# Designing a minibinder for Pyricularia NADH dehydrogenase subunit 7

The target is NADH dehydrogenase [ubiquinone] 1 beta subcomplex subunit 7, from Pyricularia.

Target sequence: MGHPVEEPPRKATREEMRDAMLPLAYRDNCANLLIPLNRCRKDTYYLPWKCENERHSYEKCQYDEFKLRVKKMDELREAKGGARSN

Starting binder sequence: MSYVEKLRRIAKRYRERFEEGEKKGEEGAIEYFFLADLLEDLAKAIEIFEKNGIDYSGMFKKLSPKLLKVLLEVLQ

Computed backbone of the complex, before any changes:
């Protein structure tokens, strides 16, 4: 479970995620940014030069979450390896 | 394999390269992260145009050089 250090944008409600038909894999801490991005994508037929503001916000959130996940995995591996020292 | 499927495979490979580049401290690895997202959108846009019988050759003028290069490799 990720707890953001800085305040993220408003979290999407269960109803907003359900109404946007988000798959379970995308119901994470960035879902509130994905919902408007996907709405923009559908309105613009997924053209990659459209929705740049929405895409940037979502991508930044996903990248920050990925880096936090990698950092926590590295910390766990180091603690586990250090604890194994005989 | 369809052009759409090829693009989606390239996007997956770019996400994997991002992860590998981050582990190695590779400068510029984040570009693969951003390109993978754009490639997924490109693949979806082409899928929509093909389903509706719309000529998507006009996209070539609007694509960034990086996306255009990937698309042209897939179309060969």
């Amino acid at each position: 479970m990720g707890h953001p250090v800085e305040e993220p944008p408003r979290k999407a409600t269960r109803e907003e995620m359900r109404d946007a038909m988000l798959p379970l894999a995308y119901r994470d801490n960035c879902a509130n940014l994905l919902i408007p991005l996907n709405r923009c994508r559908k309105d613009t037929y997924y053209l990659p030069w459209k929705c740049e503001n929405e895409r940037h916000s979502y991508e930044k959130c996903q990248y920050d979450e990925f880096k936090l996940r990698v950092k926590k995995m590295d910390e766990l591996r180091e603690a586990k390896g250090g604890a194994r020292s005989n | 394999m369809s052009y759409v499927e090829k693009l989606r495979r390239i996007a997956k490979r770019y996400r994997e390269r991002f992860e590998e580049g981050e582990k190695k401290g590779e400068e510029g690895a984040i570009e693969y992260f951003f390109l993978a997202d754009l490639l997924e959108d490109l693949a979806k846009a082409i899928e929509i145009f093909e389903k509706n019988g719309i000529d998507y050759s006009g996209m070539f003028k609007k694509l960034s050089p990086k996306l255009l290069k990937v698309l042209l490799e897939v179309l060969q």

All structures and binding effects here are computed rather than measured, and may be mistaken.

## D41E + I48W + K62Y

With the starting binder as the reference, what do three larger side chains do?

Result: The mutant ranks far lower, and its position on the target is uncertain. In the reference, binder D41 forms salt bridges with target R41 and R55, I48 rests against target Y45, and K62 against target W49. Extra bulk could upset any of these, so no single substitution can be blamed.

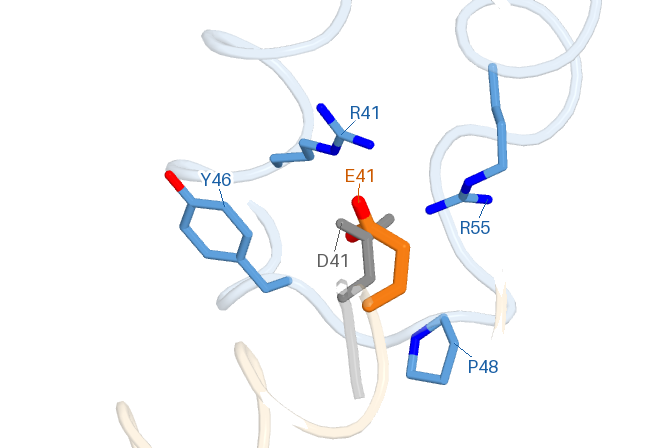
D41E overlaid on the earlier pose near target R41 and R55, with the old side chain gray, the new one orange and target residues blue. Dashes in these pictures mark polar contacts in a single prediction; the text counts only contacts that most of the models share.

## A45I

Is there room for isoleucine in place of this helix 2 alanine?

Result: A45I is predicted to destabilize the complex greatly, and no reliable pose emerges. The methyl group of binder A45 sits against Y46 and L47 in a target loop. A branched side chain probably cannot fit that close approach.

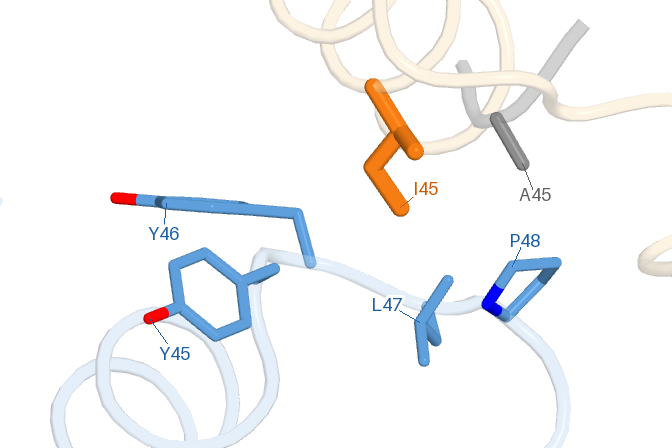
A45I beside target Y45, Y46, L47 and P48.

## F49W

How does a larger ring fare one turn along the helix?

Result: The modelled interaction gets much weaker. Binder F49 lies against target L47, whereas the tryptophan mutant has no dependable placement. The fused rings may be too wide for this spot.

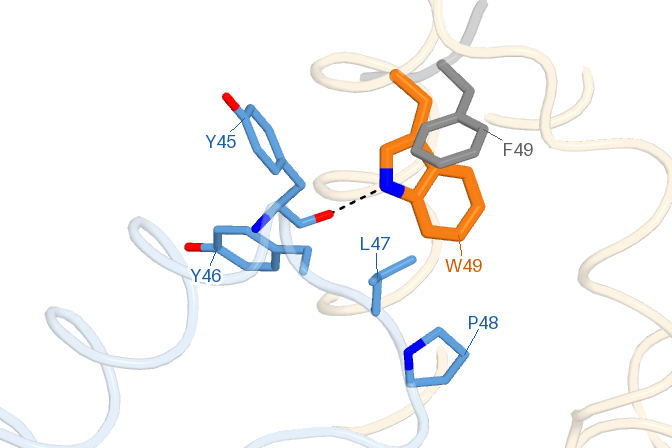
F49W beside target Y46, L47 and P48.

## L38K + D41L + I48Y

What follows when helix 2 gains a positive charge, loses a negative one and takes on a ring?

Result: This mutant ranks far below the reference, with no trustworthy pose. Binder L38 touches target P48 and R55, so lysine would bring like charge toward R55 just as D41L removes the acid that pairs with it. I48Y also alters the side chain facing target Y45, and the effects cannot be separated.

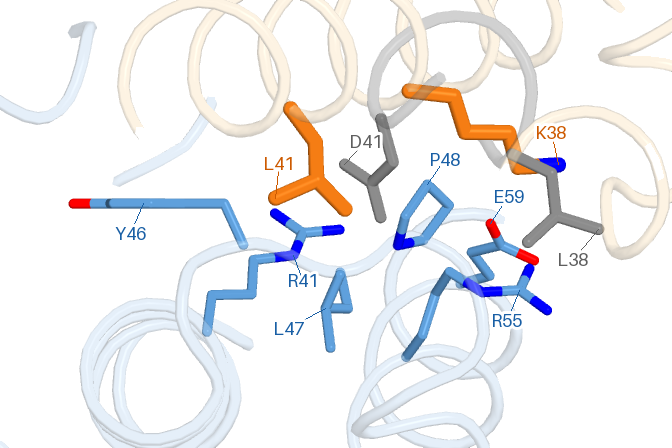
D41L and L38K near target R41, P48 and R55.

## A45Y

Can a flat aromatic side chain replace the alanine?

Result: A large destabilization is predicted, and the binding arrangement is unresolved. Tyrosine, like isoleucine, is much bigger than the methyl group facing target Y46 and L47. Two different shapes with the same outcome suggest that size is the problem.

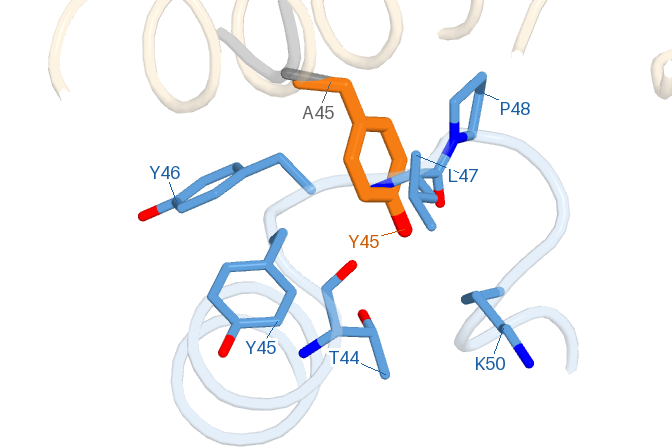
A45Y overlaid on the earlier pose near target Y45, Y46, L47 and P48.

## F33Y + L42R + A45K

What if three nonpolar positions on helix 2 become more polar?

Result: The modelled interaction becomes far weaker, with no convincing placement. In the reference, binder F33 meets target E59, while L42 and A45 cover the target loop from Y46 to P48. Long, charged side chains seem ill suited to that largely nonpolar surface, though F33Y may contribute too.

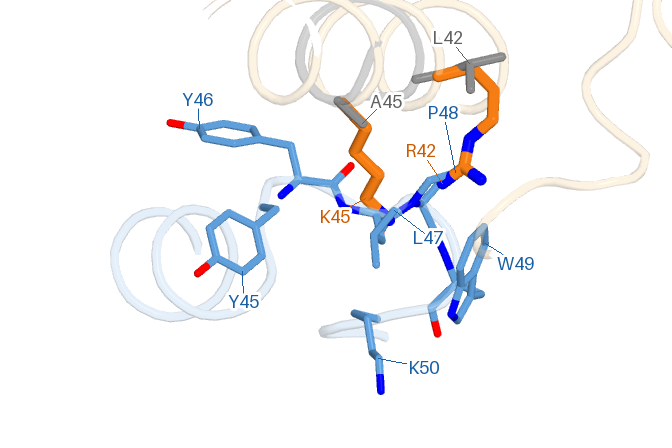
A45K and L42R overlaid on the earlier pose near target Y46, L47, P48 and W49.

## D41L + K44E

Can the acid move from binder position 41 to position 44?

Result: The mutant falls far down the ranking and cannot be placed reliably. Leucine cannot form salt bridges with target R41 and R55, and glutamate replaces the lysine lying along target Y46. An acid one turn away apparently does not compensate.

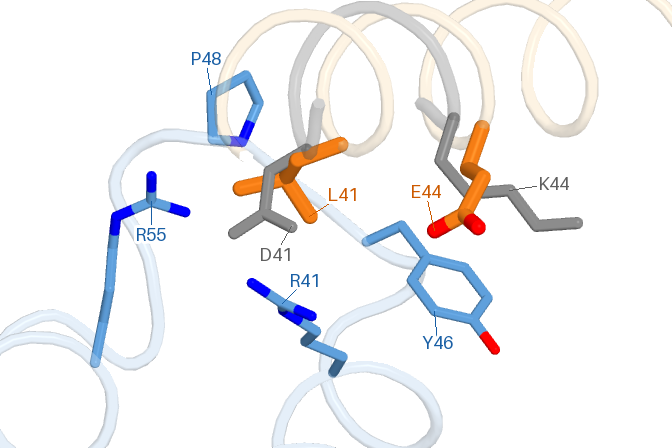
D41L and K44E near target R41, Y46 and R55.

## L72K

What does a lysine in helix 4 do?

Result: L72K is predicted to stabilize the complex greatly, and this mutant becomes the reference. Neither side chain at binder position 72 touches the target consistently. Elsewhere, binder I30 gains contact with target F66, while binder L38 and L67 lose target P48. The contacts do not explain the gain, which may reflect an indirect change in how the helices settle.

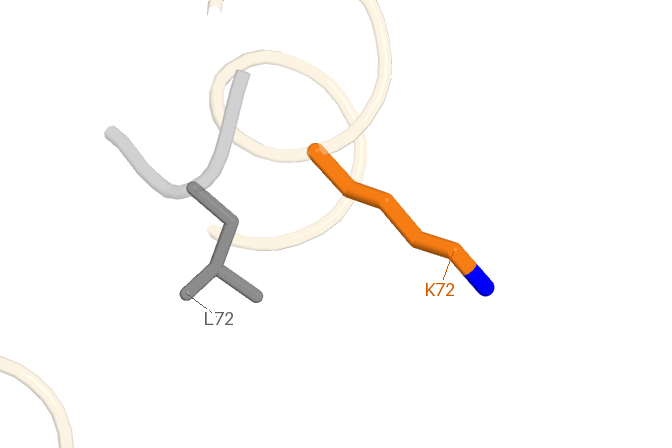
L72K with the old binder overlaid on the new pose and no target residue near enough to draw.

## I30M + F49K

How do two long, flexible side chains compare with the new reference?

Result: They rank lower. Binder M30 keeps the contacts of I30 with target Y63 and F66 and adds Q62. However, binder K49 only grazes target L47, and I48 loses target Y46. Poorer nonpolar cover of the loop is a plausible cause, although neither substitution is tested alone.

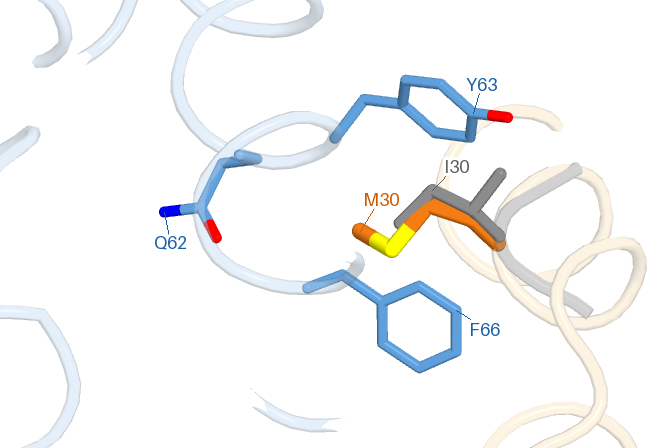
I30M beside target Q62, Y63 and F66.

## F33M

Does binder position 33 need its ring?

Result: The ranking is essentially unchanged, and the reference stays. Methionine lies against target Q62, as phenylalanine does in the current reference. Binder E27 picks up target K67 and binder D41 picks up target Y46, but D41's packing and D37's salt bridge with target R41 disappear. These shifts may roughly cancel.

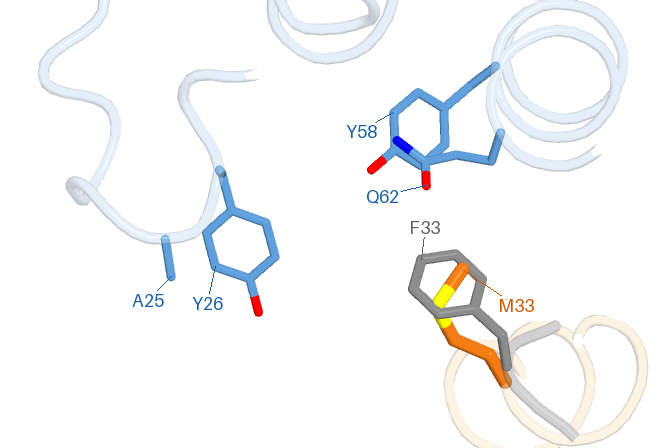
F33M near target Y26, Y58 and Q62.

## L38W + L42Y

What happens when two helix 2 leucines become aromatic?

Result: The modelled interaction weakens. Binder position 38 trades target R55 for P48, and Y42 reaches target W49 as well as P48. Meanwhile, binder I48 loses target Y46 and L63 loses W49. The rings seem to gain their contacts by displacing others.

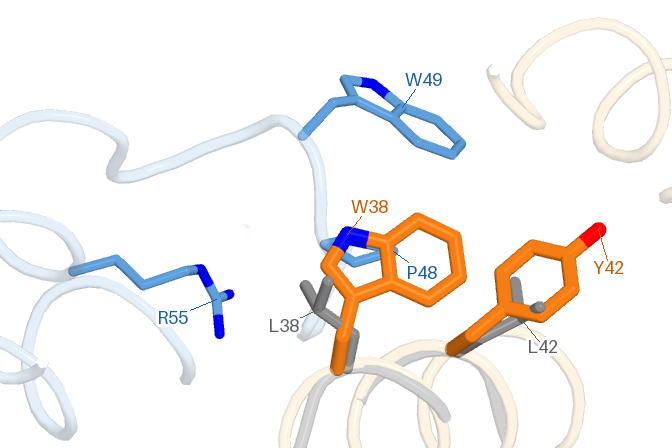
L42Y and L38W near target P48, W49 and R55.

## I30V + F34L + D41T

Where do two smaller hydrophobic residues and a threonine leave the design?

Result: It ranks far lower. Binder V30 adds target Q62, while L34 keeps target E59, adds Y63 and makes a backbone hydrogen bond to R55. Binder E31 also hydrogen-bonds to target Y63. T41 touches target R41 and Y46 but forms no salt bridges, a loss that may outweigh all these additions.

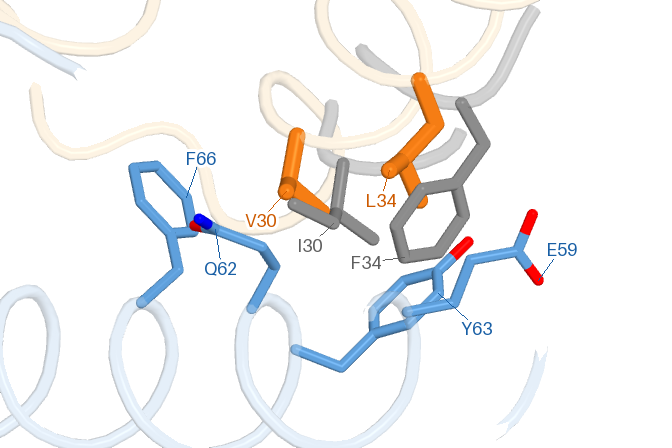
F34L and I30V near target E59, Q62, Y63 and F66.

## G25S + F49Y

What comes of two new hydroxyl groups, one in a binder loop and one on helix 2?

Result: The pair is predicted to stabilize the complex, and both join L72K in the reference. Binder G25 only brushes target V70 and R77, but serine hydrogen-bonds to target D74 and R77. Y49 retains the contact with target L47, while binder I48 loses target Y46. The new hydrogen bonds are an attractive explanation, but the credit belongs to the pair.

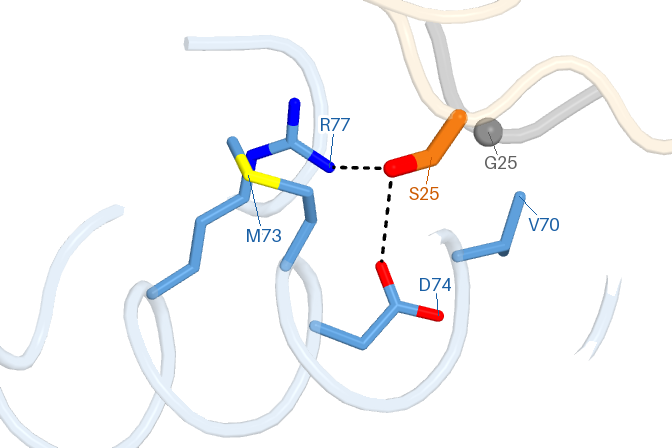
G25S near target V70, M73, D74 and R77.

## D41I

Can a hydrophobic side chain stand in for this aspartate?

Result: The modelled interaction gets far weaker. Binder I41 sits against target R41 and Y46, but the salt bridges to R41 and R55 vanish, and binder L38 loses R55 too. Because D41I comes alone, it gives the clearest evidence that packing cannot replace the charge here.

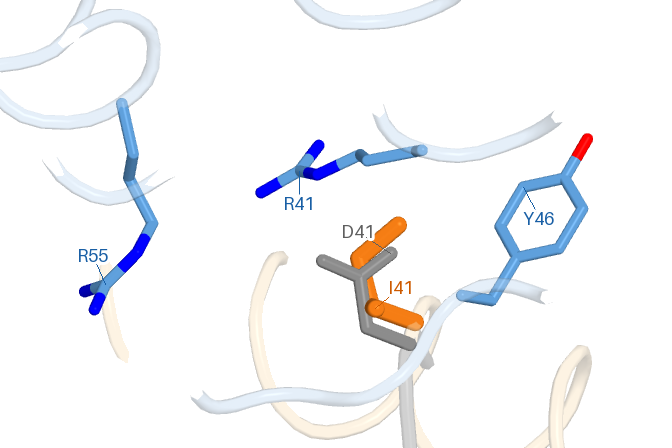
D41I beside target R41, Y46 and R55.

## K44W

How does tryptophan do in place of a helix 2 lysine?

Result: K44W is predicted to be strongly destabilizing, leaving the pose in doubt. The slender chain of binder K44 lies against target Y46. Tryptophan might stack on a tyrosine in principle, but its rigid bulk may not fit here.

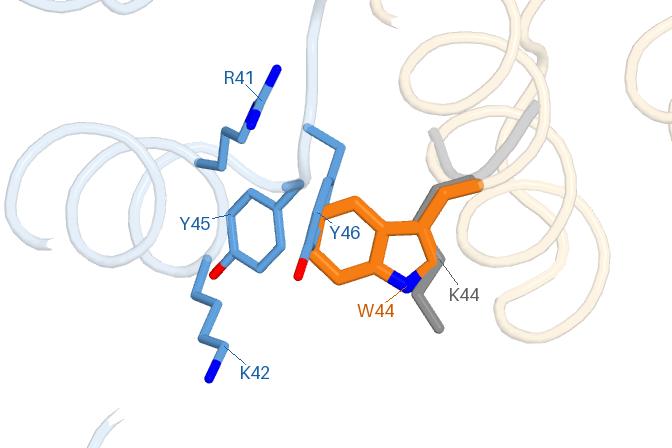
K44W overlaid on the earlier pose near target R41, Y45 and Y46.

## I10L + M59F

What about a leucine in helix 1 together with a phenylalanine in helix 3?

Result: The mutant ranks about level with the reference and is not kept. Binder position 10 has no lasting target contact either way. F59 preserves methionine's contact with target W49 and adds L47, yet this wider coverage brings no clear predicted benefit.

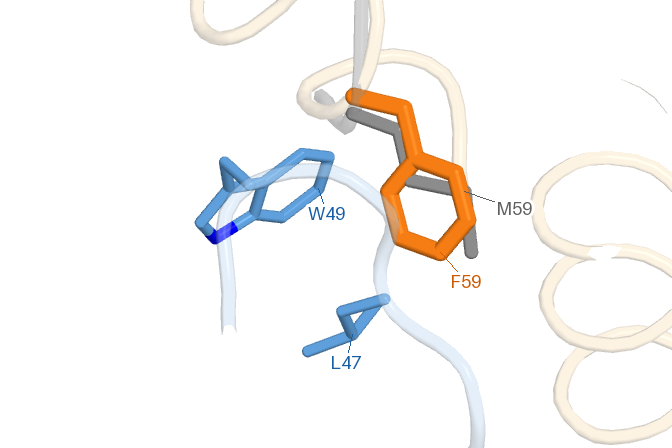
M59F beside target L47 and W49.

## E26Y + D41E

What is the effect of a tyrosine in the loop plus a longer acid at binder position 41?

Result: A less stable complex is predicted. Binder position 26 only skims target F66 before and after. E41 keeps the salt bridges with target R41 and R55, and binder L63 gains target P48. The contacts offer no clear explanation; glutamate's extra length or the loop substitution could be responsible.

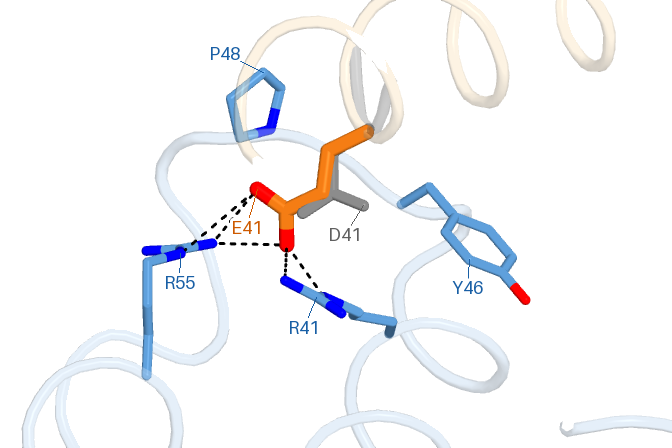
D41E near target R41, Y46 and R55.

## R15H + F18H + A45F

How does the binder respond to two histidines in helix 1 and a phenylalanine in helix 2?

Result: Its rank drops sharply. Binder H15 keeps arginine's hydrogen bond to target Y26, but H18 gives up target F66 and hardly reaches R69. F45 adds target P48 to Y46 and L47, while binder L38, L42 and I48 lose target R55, P48 and Y45, respectively. Despite new contacts at binder F33 and F34, this suggests that bulk at 45 pries the helix away, though the histidines may also cost something.

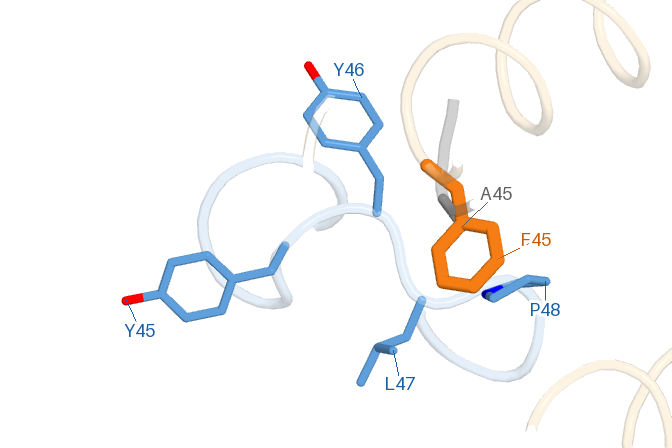
A45F beside target Y45, Y46, L47 and P48.

## I10L + M59F + L75N

What changes when the earlier pair is joined by an asparagine near the binder's C-terminus?

Result: The modelled interaction gets stronger, and all three substitutions are kept. Binder F59 again spans target L47 and W49, and F34 gains target Q62. Positions 10 and 75 make no persistent target contact. Since I10L + M59F is neutral, L75N appears to tip the balance in this combination, for reasons the contacts leave unclear.

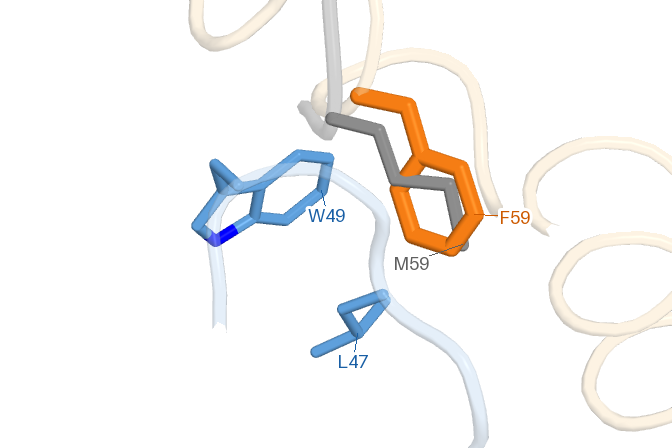
M59F next to target L47 and W49.

## The final design

The best design carries I10L + G25S + F49Y + M59F + L72K + L75N. It ranks far above the start, and its interface is predicted with confidence.

Final sequence: MSYVEKLRRLAKRYRERFEEGEKKSEEGAIEYFFLADLLEDLAKAIEIYEKNGIDYSGFFKKLSPKLLKVLKEVNQ

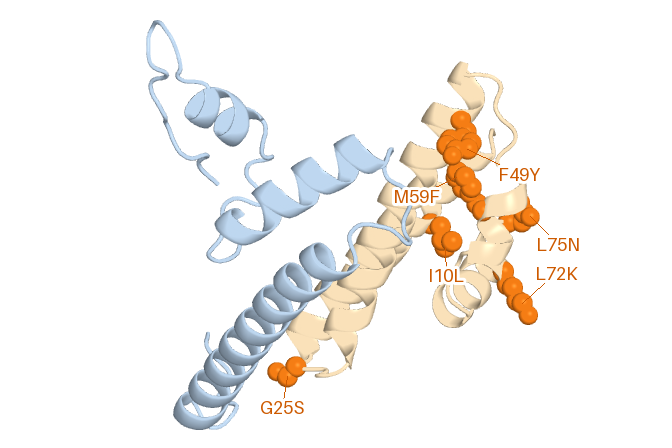
The final complex, with the target pale blue, the binder pale orange and side chains that differ from the start as orange spheres.

## What this target wants from a binder

The predictions favor acids facing the target's arginines. Binder D41 pairs with R41 and R55, supported by D37 at R41, and every mutant that replaces D41 ranks lower.

Against the target loop from Y45 to W49, they favor a close, mostly nonpolar fit: a small alanine at binder position 45, leucine at 42, isoleucine at 48, and tyrosine or phenylalanine at 49. Binder K44, F59, K62 and L63 complete that patch.

Along the target helix from E59 to F66, the favored design uses hydrophobic binder residues F18, I30, F33 and F34, with methionine tolerated at 33. Further along it turns polar, with binder E22 pairing with target R69 and a small serine at 25 hydrogen-bonding to target D74 and R77. Away from the interface, the predictions favor lysine at 72 and, alongside I10L + M59F, asparagine at 75.

They argue against a neutral residue at binder position 41, extra bulk at 45, tryptophan at 44 or 49, and paired aromatics at 38 and 42. Added contacts alone do not ensure a stronger predicted interaction.